User: The target is a DUF4325 domain-containing protein from Bacteria candidate phyla.

Target sequence: MENTVKIKKRYLFFRKEAKKILRDIFKIKNEQKNLKNIYLDFLQVAFISRSFSDELLNTINYLESQGVLVDIINLKPNLKKLINRVEKIKEKIQKETGLGVVDK

Starting minibinder sequence: HITPAERLENKAVLADVHELISEFPGLTRKEKRALRRIRRKLRIIEHLSPSSKRFARLMDQVRKGLERVLESQQ

Predicted structure:
Amino acid sequence: MENTVKIKKRYLFFRKEAKKILRDIFKIKNEQKNLKNIYLDFLQVAFISRSFSDELLNTINYLESQGVLVDIINLKPNLKKLINRVEKIKEKIQKETGLGVVDK
Amino acid sequence: HITPAERLENKAVLADVHELISEFPGLTRKEKRALRRIRRKLRIIEHLSPSSKRFARLMDQVRKGLERVLESQQ
Repeated sequence: MENTVKIKKRYLFFRKEAKKILRDIFKIKNEQKNLKNIYLDFLQVAFISRSFSDELLNTINYLESQGVLVDIINLKPNLKKLINRVEKIKEKIQKETGLGVVDK
Repeated sequence: HITPAERLENKAVLADVHELISEFPGLTRKEKRALRRIRRKLRIIEHLSPSSKRFARLMDQVRKGLERVLESQQ
């Protein structure tokens, strides 16, 4: 599958690891002018932290604001539940603080 | 030296790892010992700069320990 970033680490704990994924995506984007879709392949990933998940969601939102659709594939169901939980917590915090979503 | 932001992230990540290892079911004696060693390393890691070689080495040991427990539970 073209435009696929295979995540090679089994354990993703820190925000800097999500930021590296963003840098890897930008390298592909710079090489492919019409990049509209990226797949992140989590087949090898056994664990992710809430910190990594939060930054990954920030990364995905930023890329989508730039016209690049990011799909996560081969994510274990328990990790998908964790990412969904993080997303709901982020939405709740934004709602409770009265601050709008920081778009971009 | 570790910044306040790095310290906060370290604590959050380590809490997540503690939570993840607490959810392993039906632990054998060997698995309990492996998780105890992981917990001790996490306590040390909490106070280390994320950019240090000791942090990286201990985190690698934690990752390998987790892999052994996951394989044992297959």

Reply: All the structures and binding effects discussed here are computed predictions, not measurements.

User: Claim: the R63P variant is a better predicted binder than the running best, our starting design. Agree or disagree?

Reply: Disagree; it's predicted to be about equal. In the binder's third helix, R63 packs against target Y11 and F13, makes a backbone hydrogen bond to Y11 and forms a salt bridge with target E17. Proline keeps no steady contact, and the pose shifts. Binder E9 trades its contacts with target F14 and R15 for a salt bridge to R15 and a hydrogen bond to S51, while binder A12 meets target R50, which may offset the loss. The starting design stays.

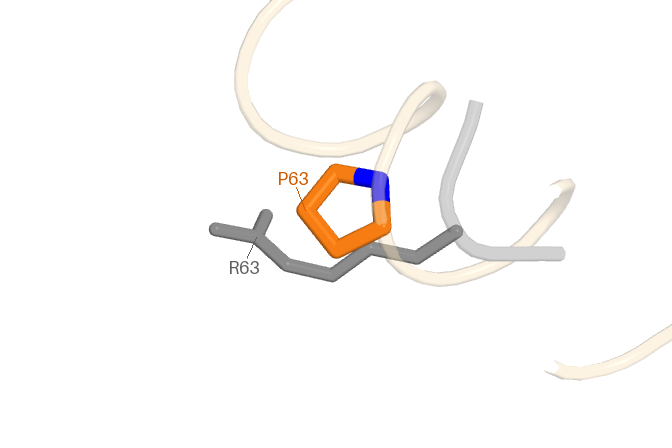
R63P, with the old binder laid onto the new pose and no target residue near enough to draw; in close-ups the old side chain is gray, the new one orange and target residues blue. In every panel, a dashed line is a polar contact in that particular model; the text goes by what most predictions agree on, which may be fewer bonds.

User: Is the E67D variant predicted to be a stronger or weaker binder than the running best?

Reply: Much stronger in the prediction. Both acids, at this third-helix position, form a salt bridge with target R10, pack against target Y11 and make a backbone hydrogen bond to it. Aspartate adds another hydrogen bond to Y11, though it no longer packs against R10 and binder R63 loses its salt bridge. The shorter side chain probably fits this target loop more snugly. E67D is carried forward.

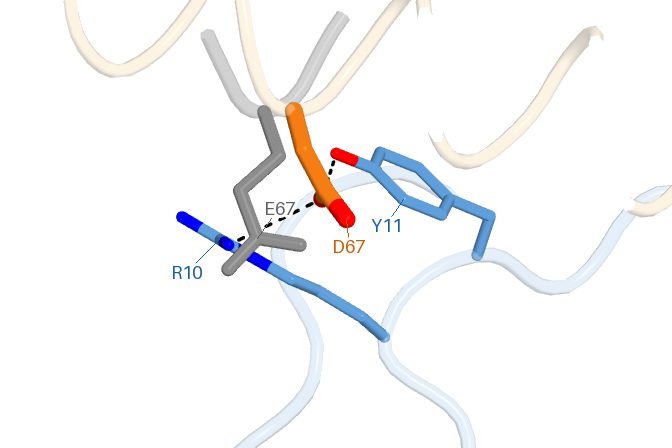
E67D beside target R10 and Y11.

User: Identify the impact of L20T on predicted binding strength.

Reply: Predicted binding strength decreases. L20, in the binder's first helix, only grazes target I48. Threonine rests against target F47, as binder V17 now does too, so the contacts don't explain the drop. Threonine's poorer fit in helices might contribute. Leucine stays.

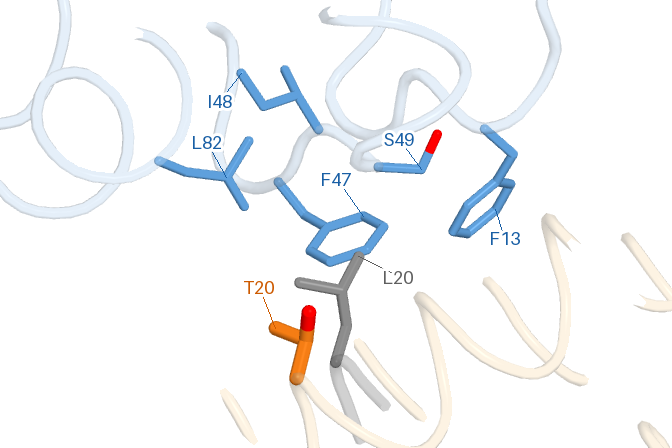
L20T with target F13, F47, I48, S49 and L82.

User: Say whether L70S hurts or helps the modelled binding.

Reply: It hurts the modelled binding badly. L70, late in the third helix, lies against target F47, and the serine variant has no reliable placement on the target. Serine is probably too short to cover that aromatic surface. The change is dropped.

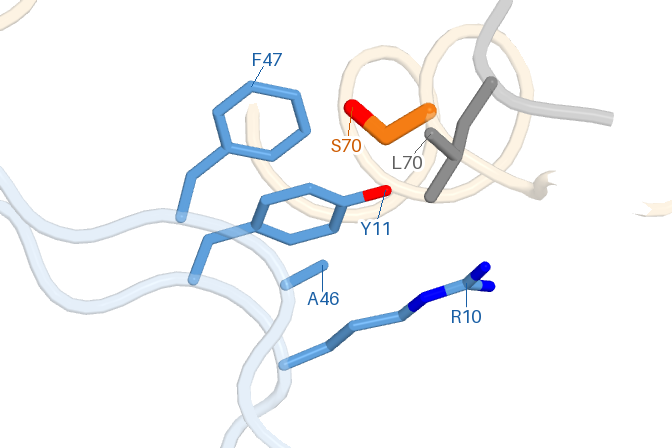
L70S laid onto the earlier pose, with target R10, Y11, A46 and F47.

User: Claim: the V13Y variant is a better predicted binder than the running best. Agree or disagree?

Reply: Disagree; it's predicted to bind far worse. V13, in the first helix, nestles against target F13 and F14. With tyrosine, no dependable complex emerges. A compact hydrophobic group seems to suit these two rings, whereas a third ring may crowd them. Valine stays.

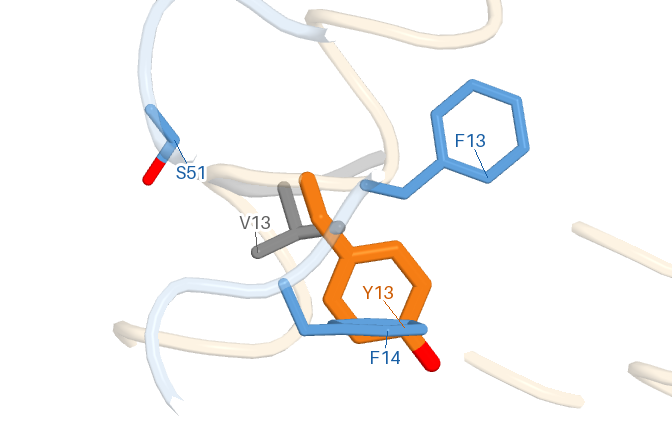
V13Y laid onto the earlier pose, with target F13, F14 and S51.

User: Is the P50F variant expected to be a stronger or weaker binder than the running best?

Reply: It's expected to be much weaker, and its position on the target becomes uncertain. Binder P50 sits in a loop and only brushes target K16, too little contact to explain the result. Proline's rigidity may help shape that loop, so it stays.

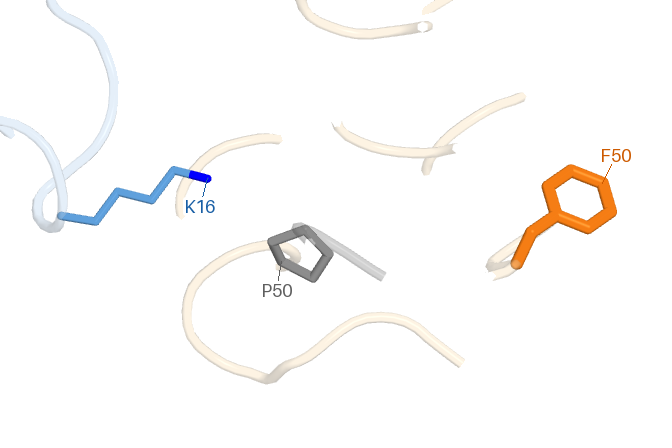
P50F laid onto the earlier pose, with target K16.

User: Identify the impact of L20E on predicted binding strength.

Reply: Predicted binding strength is essentially unaffected. Leucine's faint contact with target I48 gives way to glutamate packing against target F47, presumably through its carbon stem. Threonine also reaches F47 yet fares worse, so touching that ring doesn't decide the outcome by itself. The running best is unchanged.

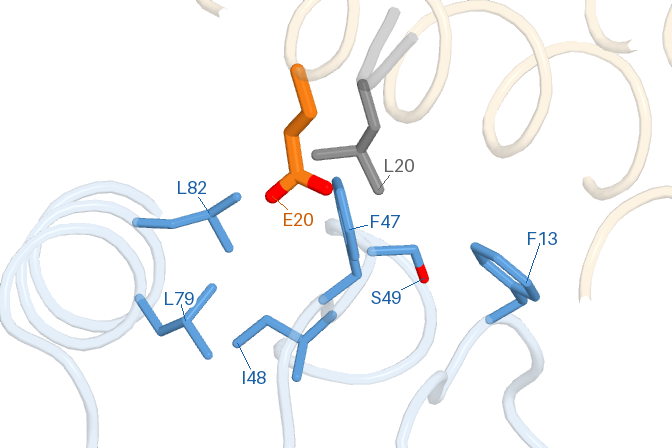
L20E with target F13, F47, I48, S49, L79 and L82.

User: Say whether F55D hurts or helps the modelled binding.

Reply: It hurts severely in the prediction. F55, early in the third helix, packs against target F14, and the aspartate variant finds no convincing binding arrangement. A short, charged side chain is probably costly in this hydrophobic setting. The change is discarded.

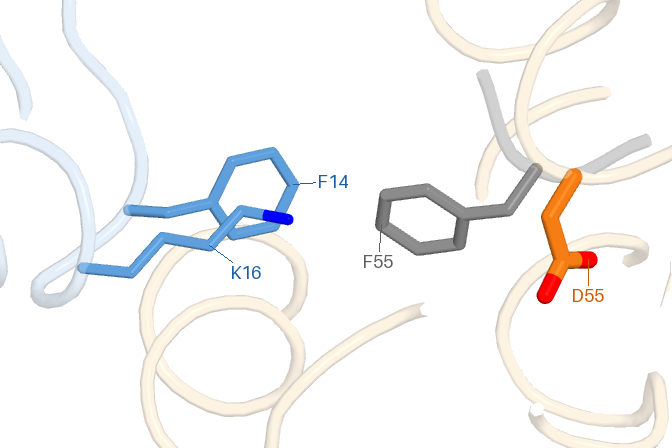
F55D laid onto the earlier pose, with target F14 and K16.

User: Claim: the D16T variant is a better predicted binder than the running best. Agree or disagree?

Reply: Disagree; predicted binding is far worse. D16, in the first helix, packs against target S49 and R50 and forms a salt bridge with R50. Threonine keeps the packing but loses the bridge, which points to the negative charge as the valuable feature. Aspartate stays.

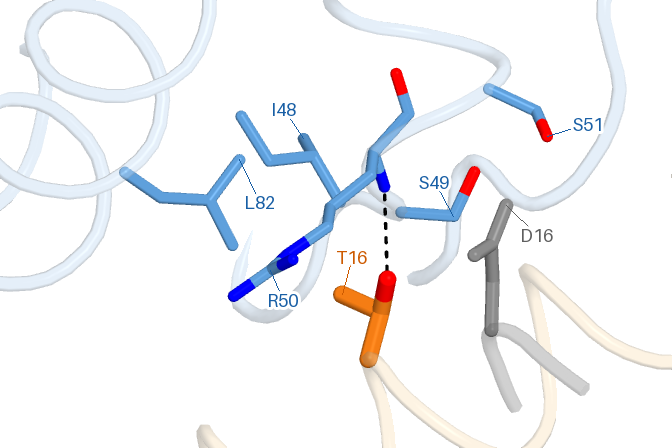
D16T with target I48, S49, R50, S51 and L82.

User: Is the L20W variant predicted to be a stronger or weaker binder than the running best?

Reply: Far stronger, by the prediction. Where leucine just skims target I48, tryptophan packs against target Y11, A46 and F47. Binder V17 also gains contact with F47, while binder D16 loses its contact with target S49. The broad indole ring appears to span two target loops, covering hydrophobic surface that the smaller side chains leave open. The running best now carries E67D+L20W.

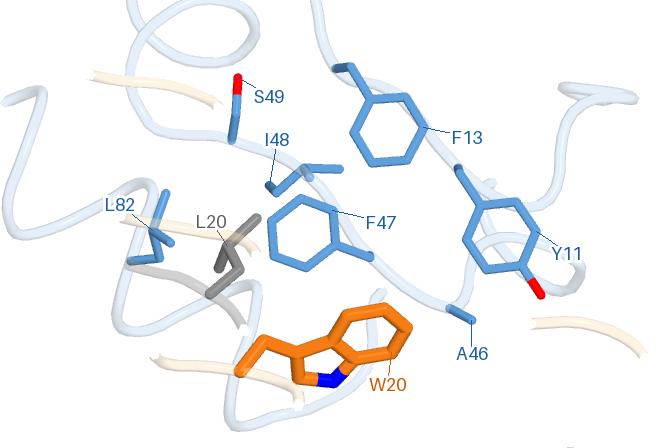
L20W with target Y11, F13, A46, F47, I48, S49 and L82.

User: Identify the impact of F55M on predicted binding strength.

Reply: Predicted binding strength stays about the same. Methionine loses phenylalanine's steady contact with target F14, while binder E19 gains a salt bridge with target R50. Set beside F55D, this suggests that hydrophobic character matters more here than the ring contact itself. F55 is retained.

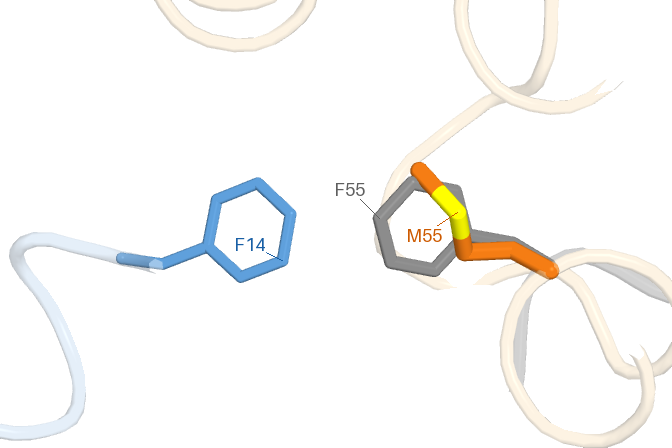
F55M beside target F14.

User: Say whether V17Y hurts or helps the modelled binding.

Reply: Neither; modelled binding hardly moves. Binder V17, in the first helix, packs against target F13 and F47, whereas tyrosine only glances off F47. Possibly in compensation, binder D16 picks up contacts with target F47 and S49, and binder E19 forms a salt bridge with target R85. Valine stays.

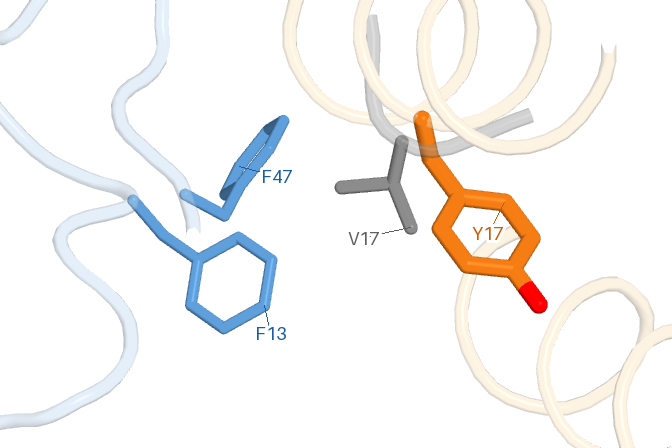
V17Y with target F13 and F47.

User: Claim: the L70Q variant is a better predicted binder than the running best. Agree or disagree?

Reply: Disagree; the two are predicted to be about equal. In the running best, L70 now packs against target Y11, and glutamine replaces that with a hydrogen bond to the same residue. A polar side chain may thus serve if it is long enough, although the serine comparison is imperfect because that variant lacks W20. Leucine remains.

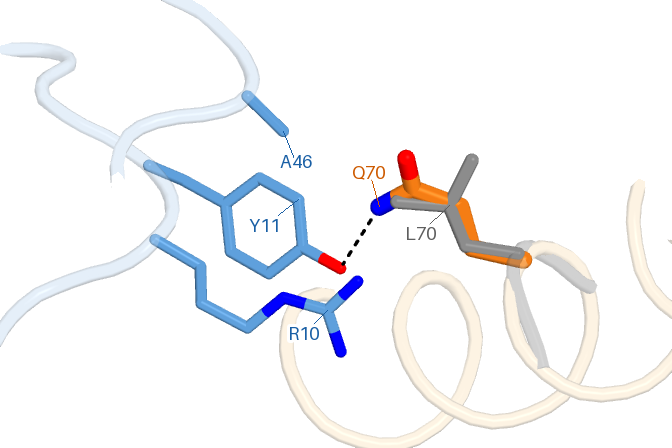
L70Q with target R10, Y11 and A46.

User: Is the D16L variant expected to be a stronger or weaker binder than the running best?

Reply: It's expected to be far weaker. Here D16 holds target R50 through packing, a salt bridge and a hydrogen bond to its backbone. Leucine can supply neither polar interaction, and the variant has no trustworthy docked structure. As with threonine, the missing acid is the likely cause. D16 is kept.

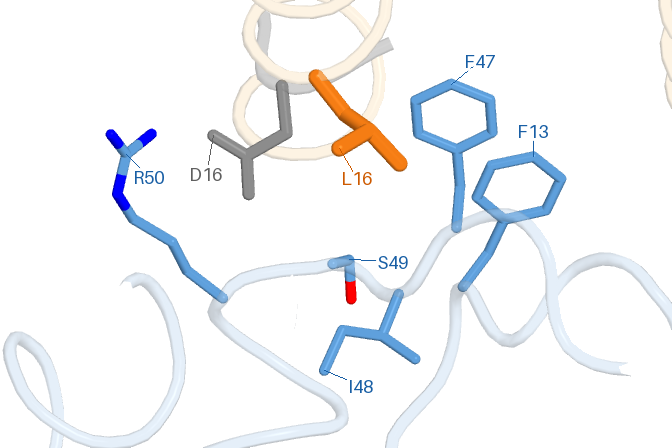
D16L with target F13, F47, I48, S49 and R50.

User: Identify the impact of R63H on predicted binding strength.

Reply: Predicted binding strength is largely unaffected. By now R63 only packs against target Y11, so there is no salt bridge to lose. Histidine keeps that contact and adds target F13, with no clear benefit. The running best stands.

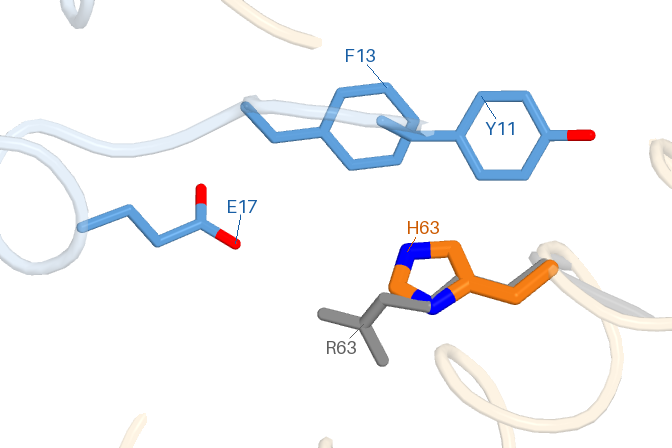
R63H with target Y11, F13 and E17.

User: Say whether L66F hurts or helps the modelled binding.

Reply: Neither; modelled binding is about level. At this third-helix position, leucine and phenylalanine both lie against target Y11. The ring finds no new partner, so either hydrophobic side chain seems adequate. L66 stays.

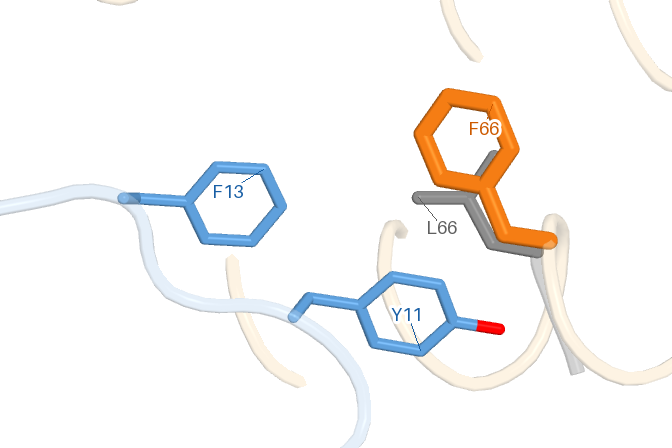
L66F with target Y11 and F13.

User: Claim: the R63Y variant is a better predicted binder than the running best. Agree or disagree?

Reply: Disagree; it's about equal in the prediction. Like histidine, tyrosine touches target Y11 and F13, where arginine touches only Y11. Such different side chains scarcely alter the outcome that this position probably contributes little. Arginine remains.

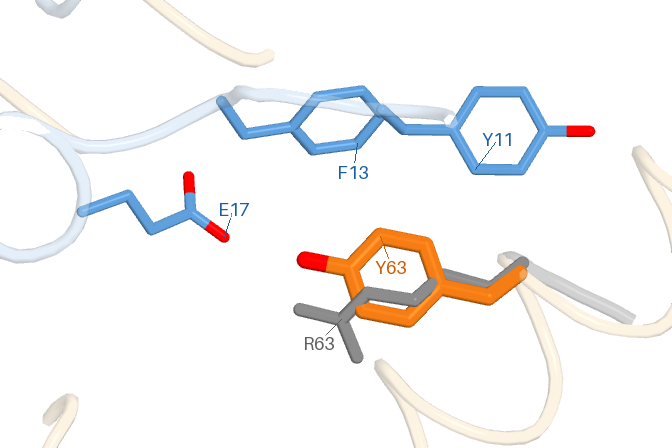
R63Y with target Y11, F13 and E17.

User: Is the E9P variant predicted to be a stronger or weaker binder than the running best?

Reply: Much weaker, as predicted. E9, in the first helix, packs against target F14, R15 and S51 and hydrogen-bonds to the backbone of R15. Proline holds none of these contacts steadily. It cannot make that side-chain hydrogen bond and may also distort the helix. The change is dropped.

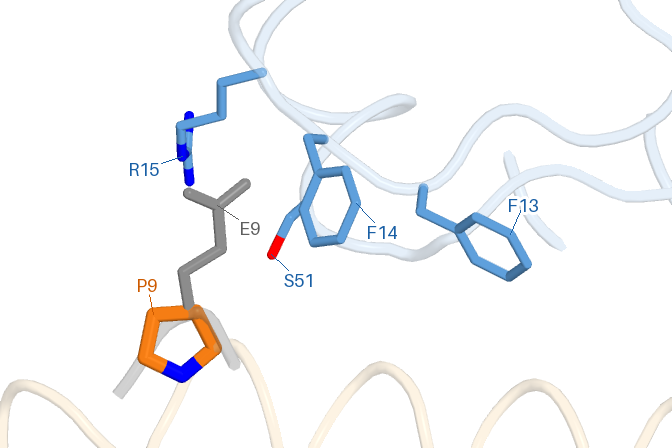
E9P with target F13, F14, R15 and S51.

User: Identify the impact of E9Q on predicted binding strength.

Reply: Predicted binding strength is about the same. Glutamine no longer packs against target R15 and S51, but keeps the F14 contact and the hydrogen bond to R15's backbone. That suggests reach and hydrogen bonding count for more here than charge. E9 stays.

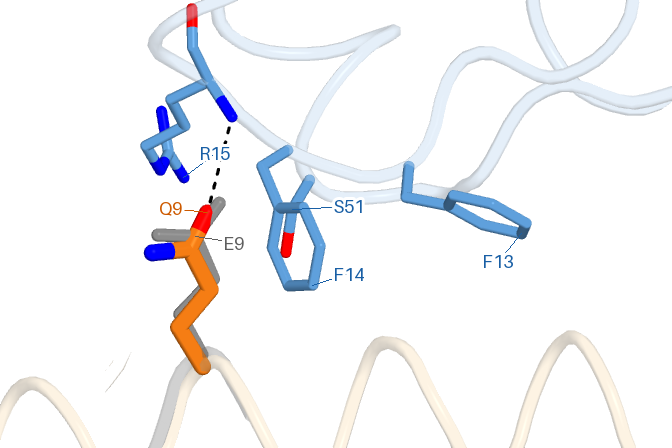
E9Q with target F13, F14, R15 and S51.

User: Which design is best overall, and what does this target want from a binder?

Reply: The best is E67D+L20W, with a confidently modelled interface and far better predicted binding than the starting design.

Final sequence: HITPAERLENKAVLADVHEWISEFPGLTRKEKRALRRIRRKLRIIEHLSPSSKRFARLMDQVRKGLDRVLESQQ

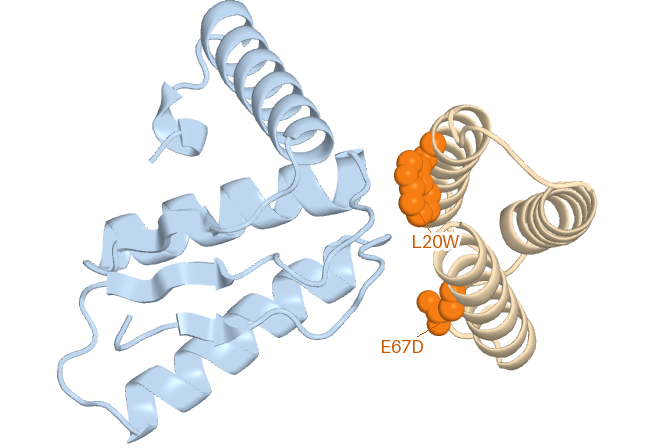
The whole final complex, with the target pale blue, the binder pale orange and the side chains that differ from the start as orange spheres.

The predictions favor a binder that covers the target's aromatic loop residues, Y11, F13, F14 and F47, and adds well-placed polar anchors. On the binder, that means a large aromatic, W20, across target Y11, A46 and F47, and a compact V13 against target F13 and F14. Binder M59 touches those two rings as well, but is untested. The favored anchors are aspartate at 67 for target R10 and Y11, aspartate at 16 for target R50, and glutamate or glutamine at 9 for the backbone of target R15.

Binder position 55 seems to need a sizeable hydrophobic side chain, and 70 one with the reach of leucine or glutamine. Positions 17, 63 and 66 accept the alternatives tried, without gain. In the binder, the predictions argue against removing the acid at 16, and against proline at 9, tyrosine at 13, threonine at 20, phenylalanine in place of the loop proline at 50, aspartate at 55 and serine at 70.